Student: The target is a NUDIX hydrolase from Bacteroidales: MDYTYKYPRMLVTVDALVFLNDNSSIYKILLIQRKNNPFQGHFALPGGFVDMNETLNDAAARELLEETGLEGVELNQLYVFDEPNRDPRDRNICVAFYGFTSPENSKIRGGDDAEYAEWINLNELPLLAFDHSEIIRFARNKLGI

The starting design is a 65-residue minibinder: RRRRSRRDYDAPFDELSPEQQAVYDVLVEMYEALQRFGRENGLEDTPIYKRMQRIILAAMRSLAQ

Computed backbone of the complex, before any changes:
């Protein structure tokens, strides 16, 4: 269904920050590698656009499952990233979520729009797309990890 | 599979002219260099670093319109 608006509309996206916790420390974060431009080949947080008929939390869980195969993680809202130029594709407001999982629930695989998903060491983060490096730093500071 | 995907919003970057693509490649190099510099020097949380990063992202957006 196509929509026409009298005024410009902002888009809403969600991103999920999933940390691997082995009961003594948090070592890794789940990232995907982008298949397409912009930022082809860069790592990014799992995430995507919110559909009209779902909650933000449901969108985050759905995108996480679709892009990485990971399920069964409780996702909590972290923060809203709303700088006008944070996304070169459109005016996108991102609602970021975070969660923790364990080695017993860490099985993953890539989704349709990503080349693959990977657990990345927090001390060896690759170059990240968009503002995702800032989002990860924000989360680590806020959560004390 | 949802009706709208990440690819629907990525598509303008698949349609750049050769000249636009060349400029886009320079912007990506600048973005990567800025991220490496900020990380190596502990400057990523400074206002000036954040402002410069957003300028590069805004230029990418303007290029693809």
């Amino acid at each position: 269904m196509d929509y026409t608006y009298k005024y410009p509309r902002m888009l809403v996206t969600v991103d999920a920050l999933v940390f691997l916790n082995d009961n003594s420390s948090i070592y890794k974060i789940l990232l995907i590698q982008r298949k397409n431009n912009p930022f082809q080949g860069h790592f990014a947080l799992p995430g995507g656009f919110v559909d009209m008929n779902e909650t933000l939390n449901d969108a985050a869980a759905r995108e996480l499952l679709e892009e990485t195969g990971l399920e069964g993680v409780e996702l909590n809202q972290l923060y809203v990233f709303d700088e006008p130029n944070r996304d070169p594709r459109d005016r996108n407001i991102c609602v970021a979520f975070y969660g923790f999982t364990s080695p017993e629930n860490s099985k993953i695989r890539g989704g349709d729009d990503a080349e693959y998903a990977e657990w990345i060491n927090l001390n060896e983060l690759p170059l990240l797309a968009f503002d995702h490096s800032e989002i990860i730093r924000f989360a680590r500071n806020k959560l004390g990890i | 599979r949802r009706r709208r995907s990440r690819r629907d919003y990525d598509a303008p970057f698949d349609e750049l002219s050769p000249e636009q693509q060349a400029v886009y490649d320079v912007l990506v190099e600048m973005y990567e260099a800025l991220q490496r510099f900020g990380r190596e020097n502990g400057l990523e949380d400074t206002p000036i670093y954040k402002r410069m990063q957003r300028i590069i992202l805004a230029a990418m957006r303007s290029l693809a319109q």

What is the site like?

Tutor: It is largely loops. The target offers nonpolar surfaces at P38, F39, F49, P88, L127 and F130, among charged residues such as R89, D90 and R137. All structures and binding effects here come from prediction, not measurement. Each step modifies the best design so far, the reference, and its substitutions carry forward only if the result is better.

Student: Does F13I+Q35I hurt or help binding?

Tutor: It is predicted to hurt greatly. Binder F13, in helix 1, lies against target N37, P38, P88 and R89; isoleucine reaches only R89. In helix 2, I35 keeps target L127 but loses glutamine's hydrogen bond to the L128 backbone. The pose shifts, and either substitution could be responsible.

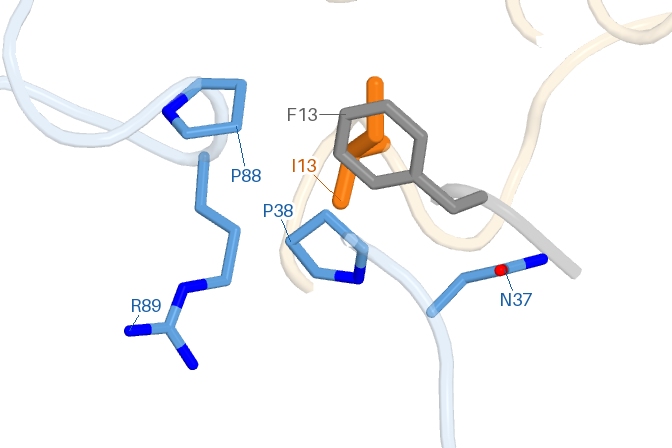
F13I beside target N37, P38, P88 and R89, with the old side chain gray, the new orange and target residues blue. Each close-up shows one of several predicted models, with close polar atoms joined by dashes; only those that persist from model to model count as bonds in the text.

Student: Would V28Q+R61D make the binder better?

Tutor: Probably not; it looks worse in the prediction. Binder Q28 gains contact with target H42, but in helix 3, D61 keeps only target P88, losing R91 and the salt bridge to D90. An acid near that aspartate may be repelled.

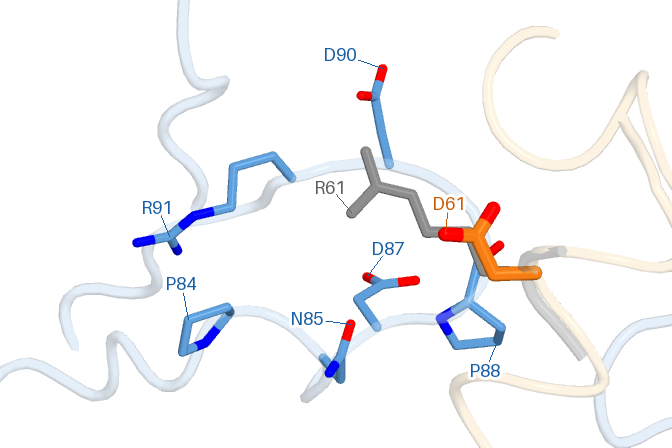
R61D beside target P88, D90 and R91.

Student: Will S5G+R7K+F13Y+E44K let the binder engage more strongly?

Tutor: No, predicted binding is far weaker, and no reliable pose emerges. Binder S5 and R7 have little contact to lose, whereas F13 has plenty, and loop residue E44 bonds to target S133 and R137. Lysine could repel that arginine, though without a pose this is conjecture.

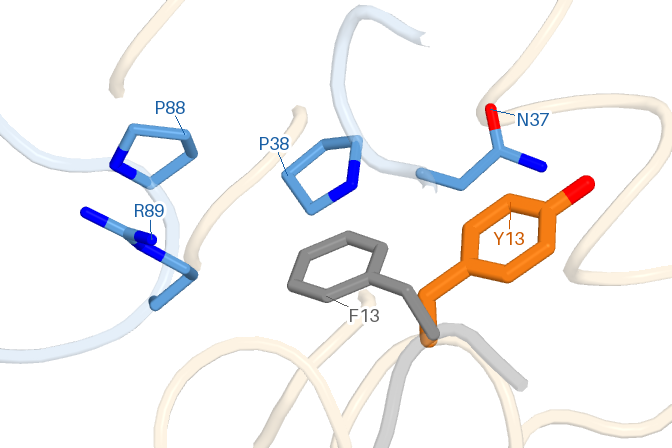
F13Y with target N37, P38, P88 and R89.

Student: What's Q35D+R36S+Q53E+M60E likely to do to binding?

Tutor: It is expected to diminish it sharply, and the binder cannot be placed with confidence. In the reference, Q35 and R36 rest on target L127, M60 on target F39, and Q53 grazes target E134. New acids beside nonpolar groups and another acid are plausibly costly.

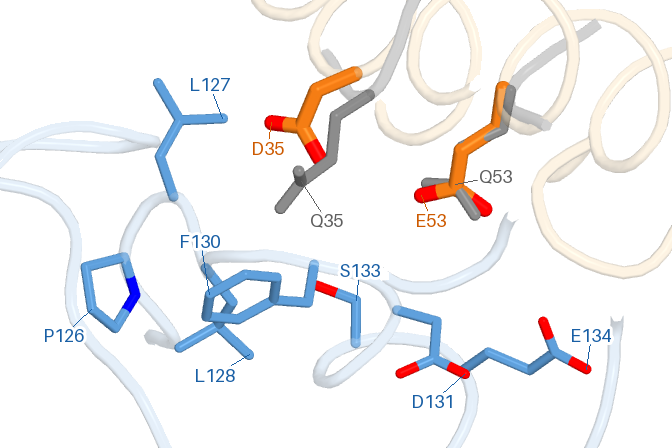
Q35D and Q53E with target L127, L128, F130 and E134.

Student: Does R39L+D45E+K50E+R61K hurt or help?

Tutor: It hurts predicted binding. Binder L39 cannot reproduce arginine's hydrogen bonds to the target backbone at L125 and P126. Target R137 gains a salt bridge from binder E50 but loses those from positions 44 and 45. Binder K61 trades the target D90 salt bridge for hydrogen bonds to P84 and N85. The gains apparently fail to cover the losses.

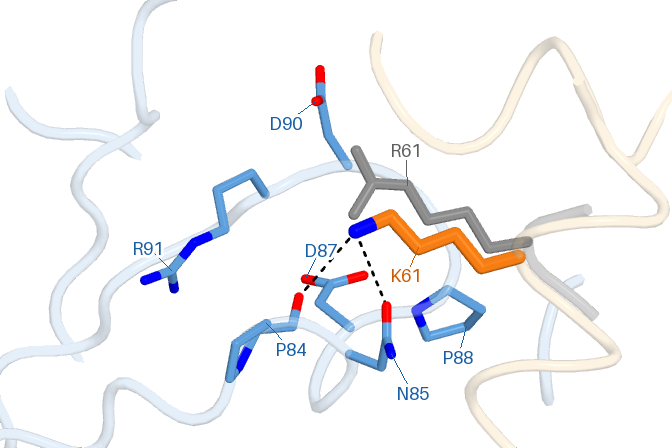
R61K beside target P84, N85, P88 and D90.

Student: Would Y9I+D10L improve the binder?

Tutor: Probably not; predicted binding looks unchanged. Binder I9 largely withdraws from target L11 and F49, and L10 takes over that surface, giving up aspartate's salt bridges to target R34 and R89. New nonpolar packing may offset the lost charge pairs.

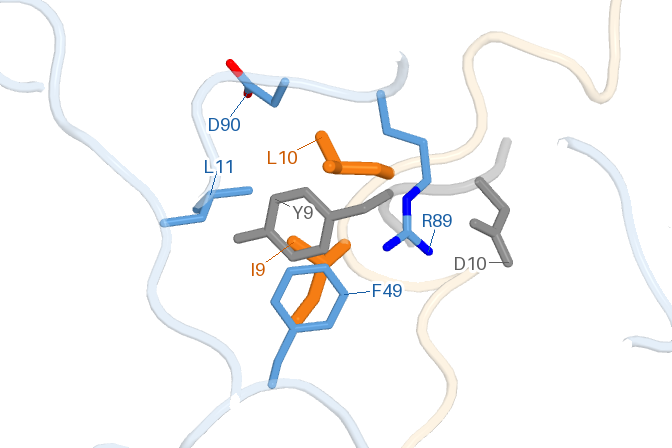
D10L and Y9I near target L11, F49, R89 and D90, with the old binder laid onto the new pose.

Student: Will F13L+Q35E make it engage more strongly?

Tutor: No, much less strongly, as modelled. Binder E35 keeps glutamine's contacts and adds a hydrogen bond to target S133, although binder E44 loses its own. Binder L13 touches only target P38. That suggests leucine cannot span two loops as the ring does, but the added charge may also matter.

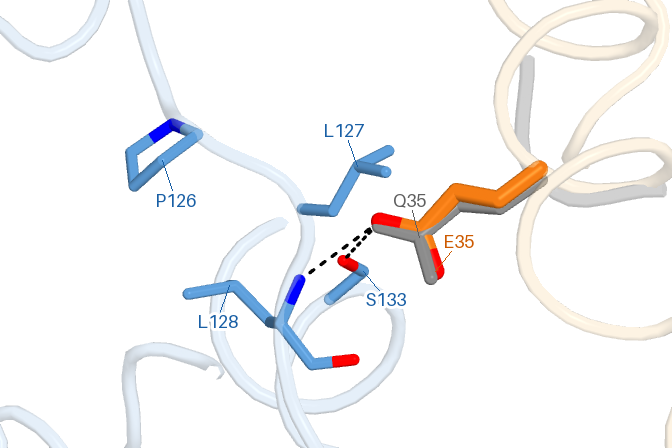
Q35E beside target L127, L128 and S133.

Student: What's Y9V+R39E likely to do?

Tutor: Diminish binding, the prediction says. Binder V9 keeps target F49 and exchanges L11 for R89, while binder E39 has no lasting contact. Arginine can donate hydrogen bonds to backbone carbonyls and glutamate cannot, which may explain the decline.

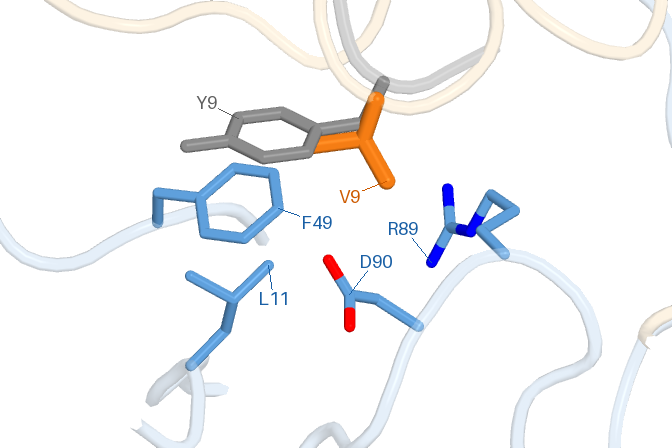
Y9V beside target L11, F49 and R89.

Student: Tell me whether R7D+Y31N+E32Y+R54F hurts or helps.

Tutor: It is predicted to hurt. Binder N31 still meets target F39 but lacks tyrosine's hydrogen bonds to the L128 and F130 backbone. Binder F54 lies on target E83 and R86, without arginine's salt bridge to E134. Binder Y32 preserves the old contacts, and D7 bonds to target N36. No single cause is isolated.

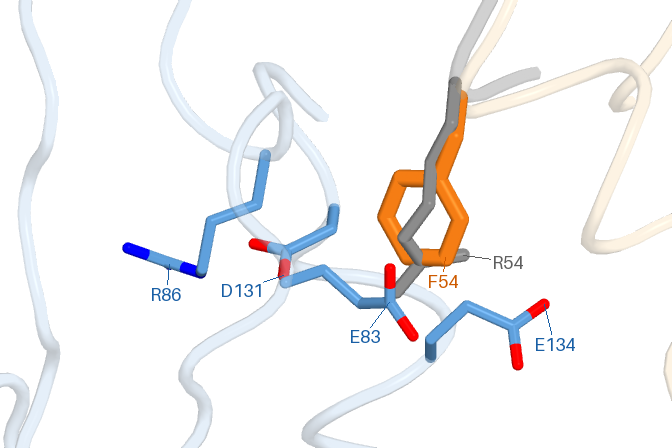
R54F beside target E83, R86 and E134.

Student: Would Y31L+R39K make it better?

Tutor: Probably not; the computed result is worse. Binder L31 retains target F39 without the backbone bonds, and K39 bonds to target L125 but no longer P126. Lysine may be a poor substitute for arginine's broad, forked tip. Binder E44 also loses target S133.

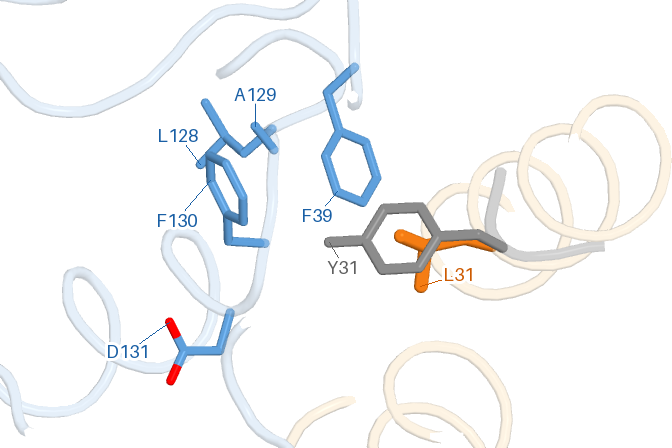
Y31L beside target F39, L128 and F130.

Student: Will R1Y+Y31L+E32D+R54V strengthen engagement?

Tutor: No, it is predicted to bind about as strongly. Binder Y1 only brushes target D51, and D32 keeps the hydrogen bond to target H42. Binder L31 again lacks the backbone bonds, and V54 loses the bridge to target E134. Those bonds seem dispensable here, though new packing by binder Q35, D45 and Q53 may compensate.

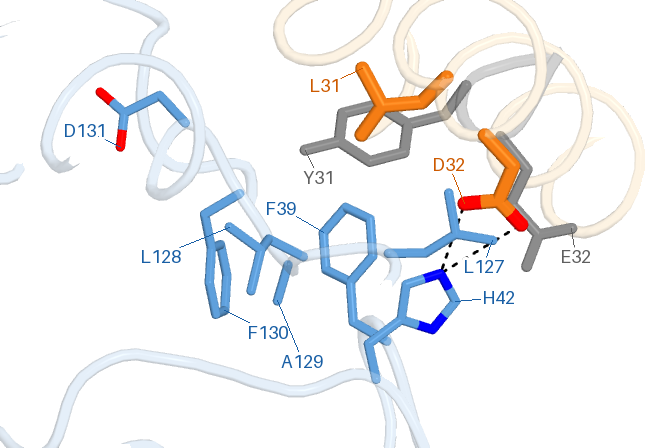
Y31L and E32D beside target F39, H42 and L127.

Student: What's Y31E+E32A+Q53L+R54N likely to do?

Tutor: Likely diminish binding, going by the model. Binder A32 loses target H42, which bonds to binder E31 instead, while L53 and N54 hardly reach the target. Holding a carboxylate against the ring of target F39 may carry a desolvation cost, one possible cause among several.

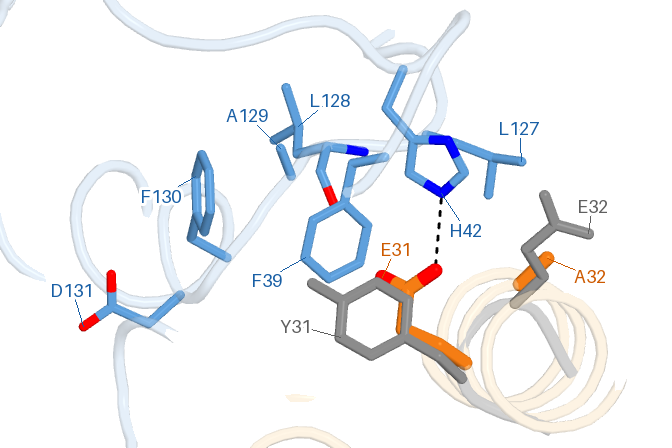
Y31E and E32A beside target F39, H42 and L127.

Student: Does Q35N+R54K hurt or help?

Tutor: It hurts in the prediction. Binder N35, one carbon shorter, loses the bond to the target L128 backbone and most contact with L127. Binder K54 keeps target E83 but not E134. Since the step containing R54V tolerates that loss, reach at position 35 is the likelier problem.

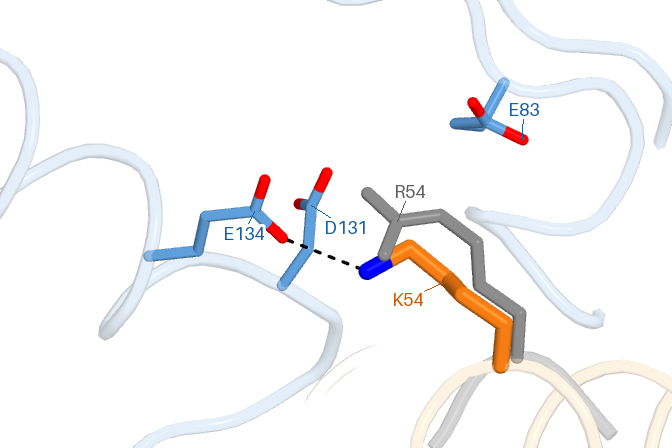
R54K beside target E83, D131 and E134.

Student: Would F13Y+R36D make a better binder?

Tutor: Probably not; it is predicted to be far worse. Binder Y13 keeps only target N37, D36 slips away from target L127, and binder Y24 loses its bond to the target F39 backbone. The added hydroxyl may not fit between the loops, but the aspartate could contribute too.

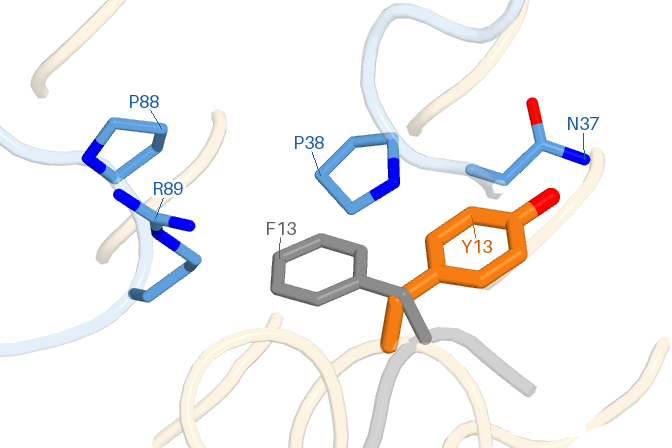
F13Y beside target N37, P38, P88 and R89.

Student: Will Y31F+M60L let it engage more strongly?

Tutor: Yes, more strongly in the prediction, so this becomes the reference. Binder F31 stays on target F39 without the hydroxyl's hydrogen bonds, and L60 touches both target F39 and P88. Nonpolar side chains plausibly suit this patch. However, methionine also reaches P88 in many poorer designs, so contacts alone don't explain the gain.

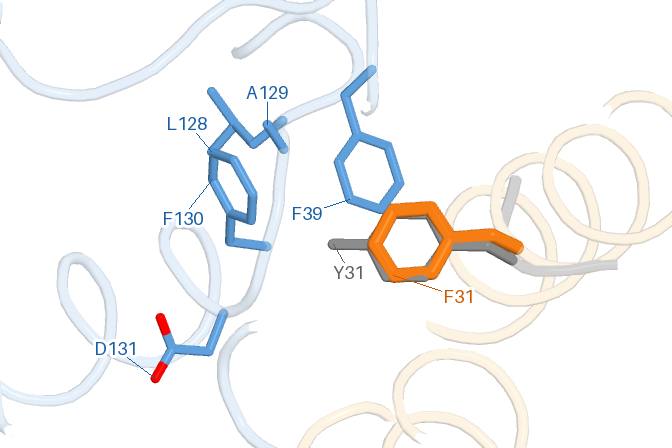
Y31F beside target F39, L128 and F130.

Student: What's R3Y+R6E likely to do?

Tutor: Likely nothing to predicted binding. Binder Y3 loses arginine's salt bridges to target D51 and E66; binder E6 loses target E67 and G47 and settles on F49. Both arginines also sit near positive target residues, so relief from repulsion may balance the losses.

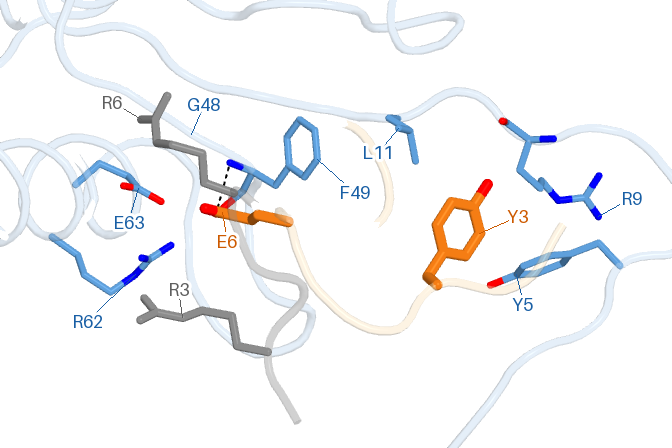
R6E and R3Y with target L11, F49, R62 and E63.

Student: Does R6G+P12K+V28I+E32D hurt or help?

Tutor: It helps predicted binding and becomes the reference. Where binder P12 has no stable contact, K12 bonds to the target R89 backbone and pairs with D90, which loses its bridge to binder R61. The larger I28 reaches target F39, D32 keeps the bond to target H42, and G6 sheds most contact. K12 and I28 are plausible contributors, though neither is tested alone.

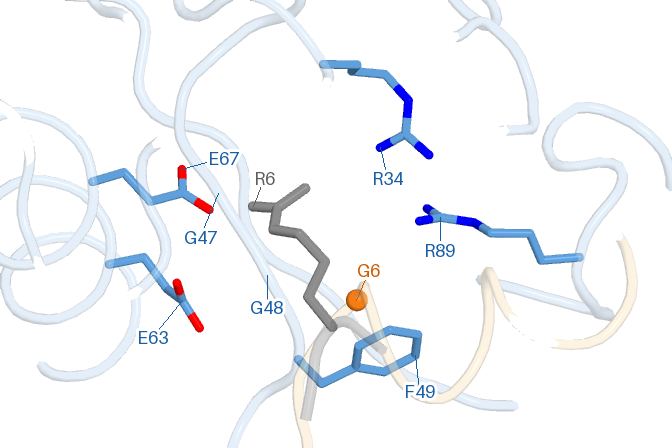
R6G with target R34, F49, E67 and R89.

Student: Which design is best overall?

Tutor: The one carrying R6G+P12K+V28I+Y31F+E32D+M60L, which has a confidently modelled interface and better predicted binding than the start: RRRRSGRDYDAKFDELSPEQQAVYDVLIEMFDALQRFGRENGLEDTPIYKRMQRIILAALRSLAQ

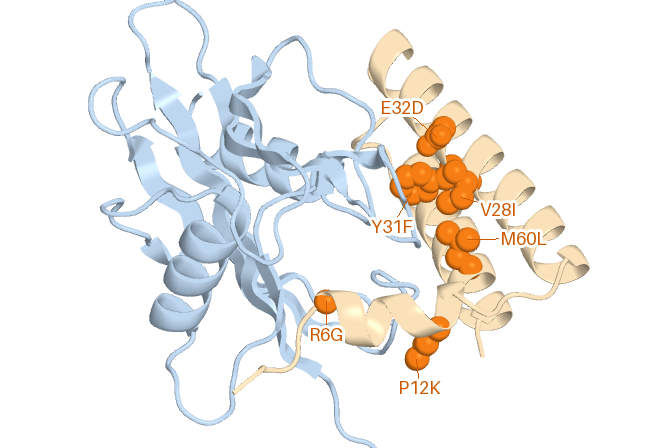
The final complex, with the target pale blue, the binder pale orange and side chains that differ from the start as orange spheres.

Student: So what does this target want from a binder?

Tutor: The predictions favor a nonpolar cluster around target F39, supplied by binder I28, F31, L57 and L60, and a phenylalanine at binder position 13 spanning target P38 and P88. They favor long hydrogen-bond donors, binder Q35 and R39, along the target backbone from L125 to L128. Charges are complementary at the edges: binder E44 and D45 face target R137, while binder K12 and R61 lie by target D90. Binder positions 3, 6, 9 and 10 seem more forgiving.

They disfavor replacing binder F13, even with tyrosine, shortening Q35 or R39, reversing the charge at 44 or 61, and putting acids against target F39. Because every step combines substitutions, each of these preferences remains an inference.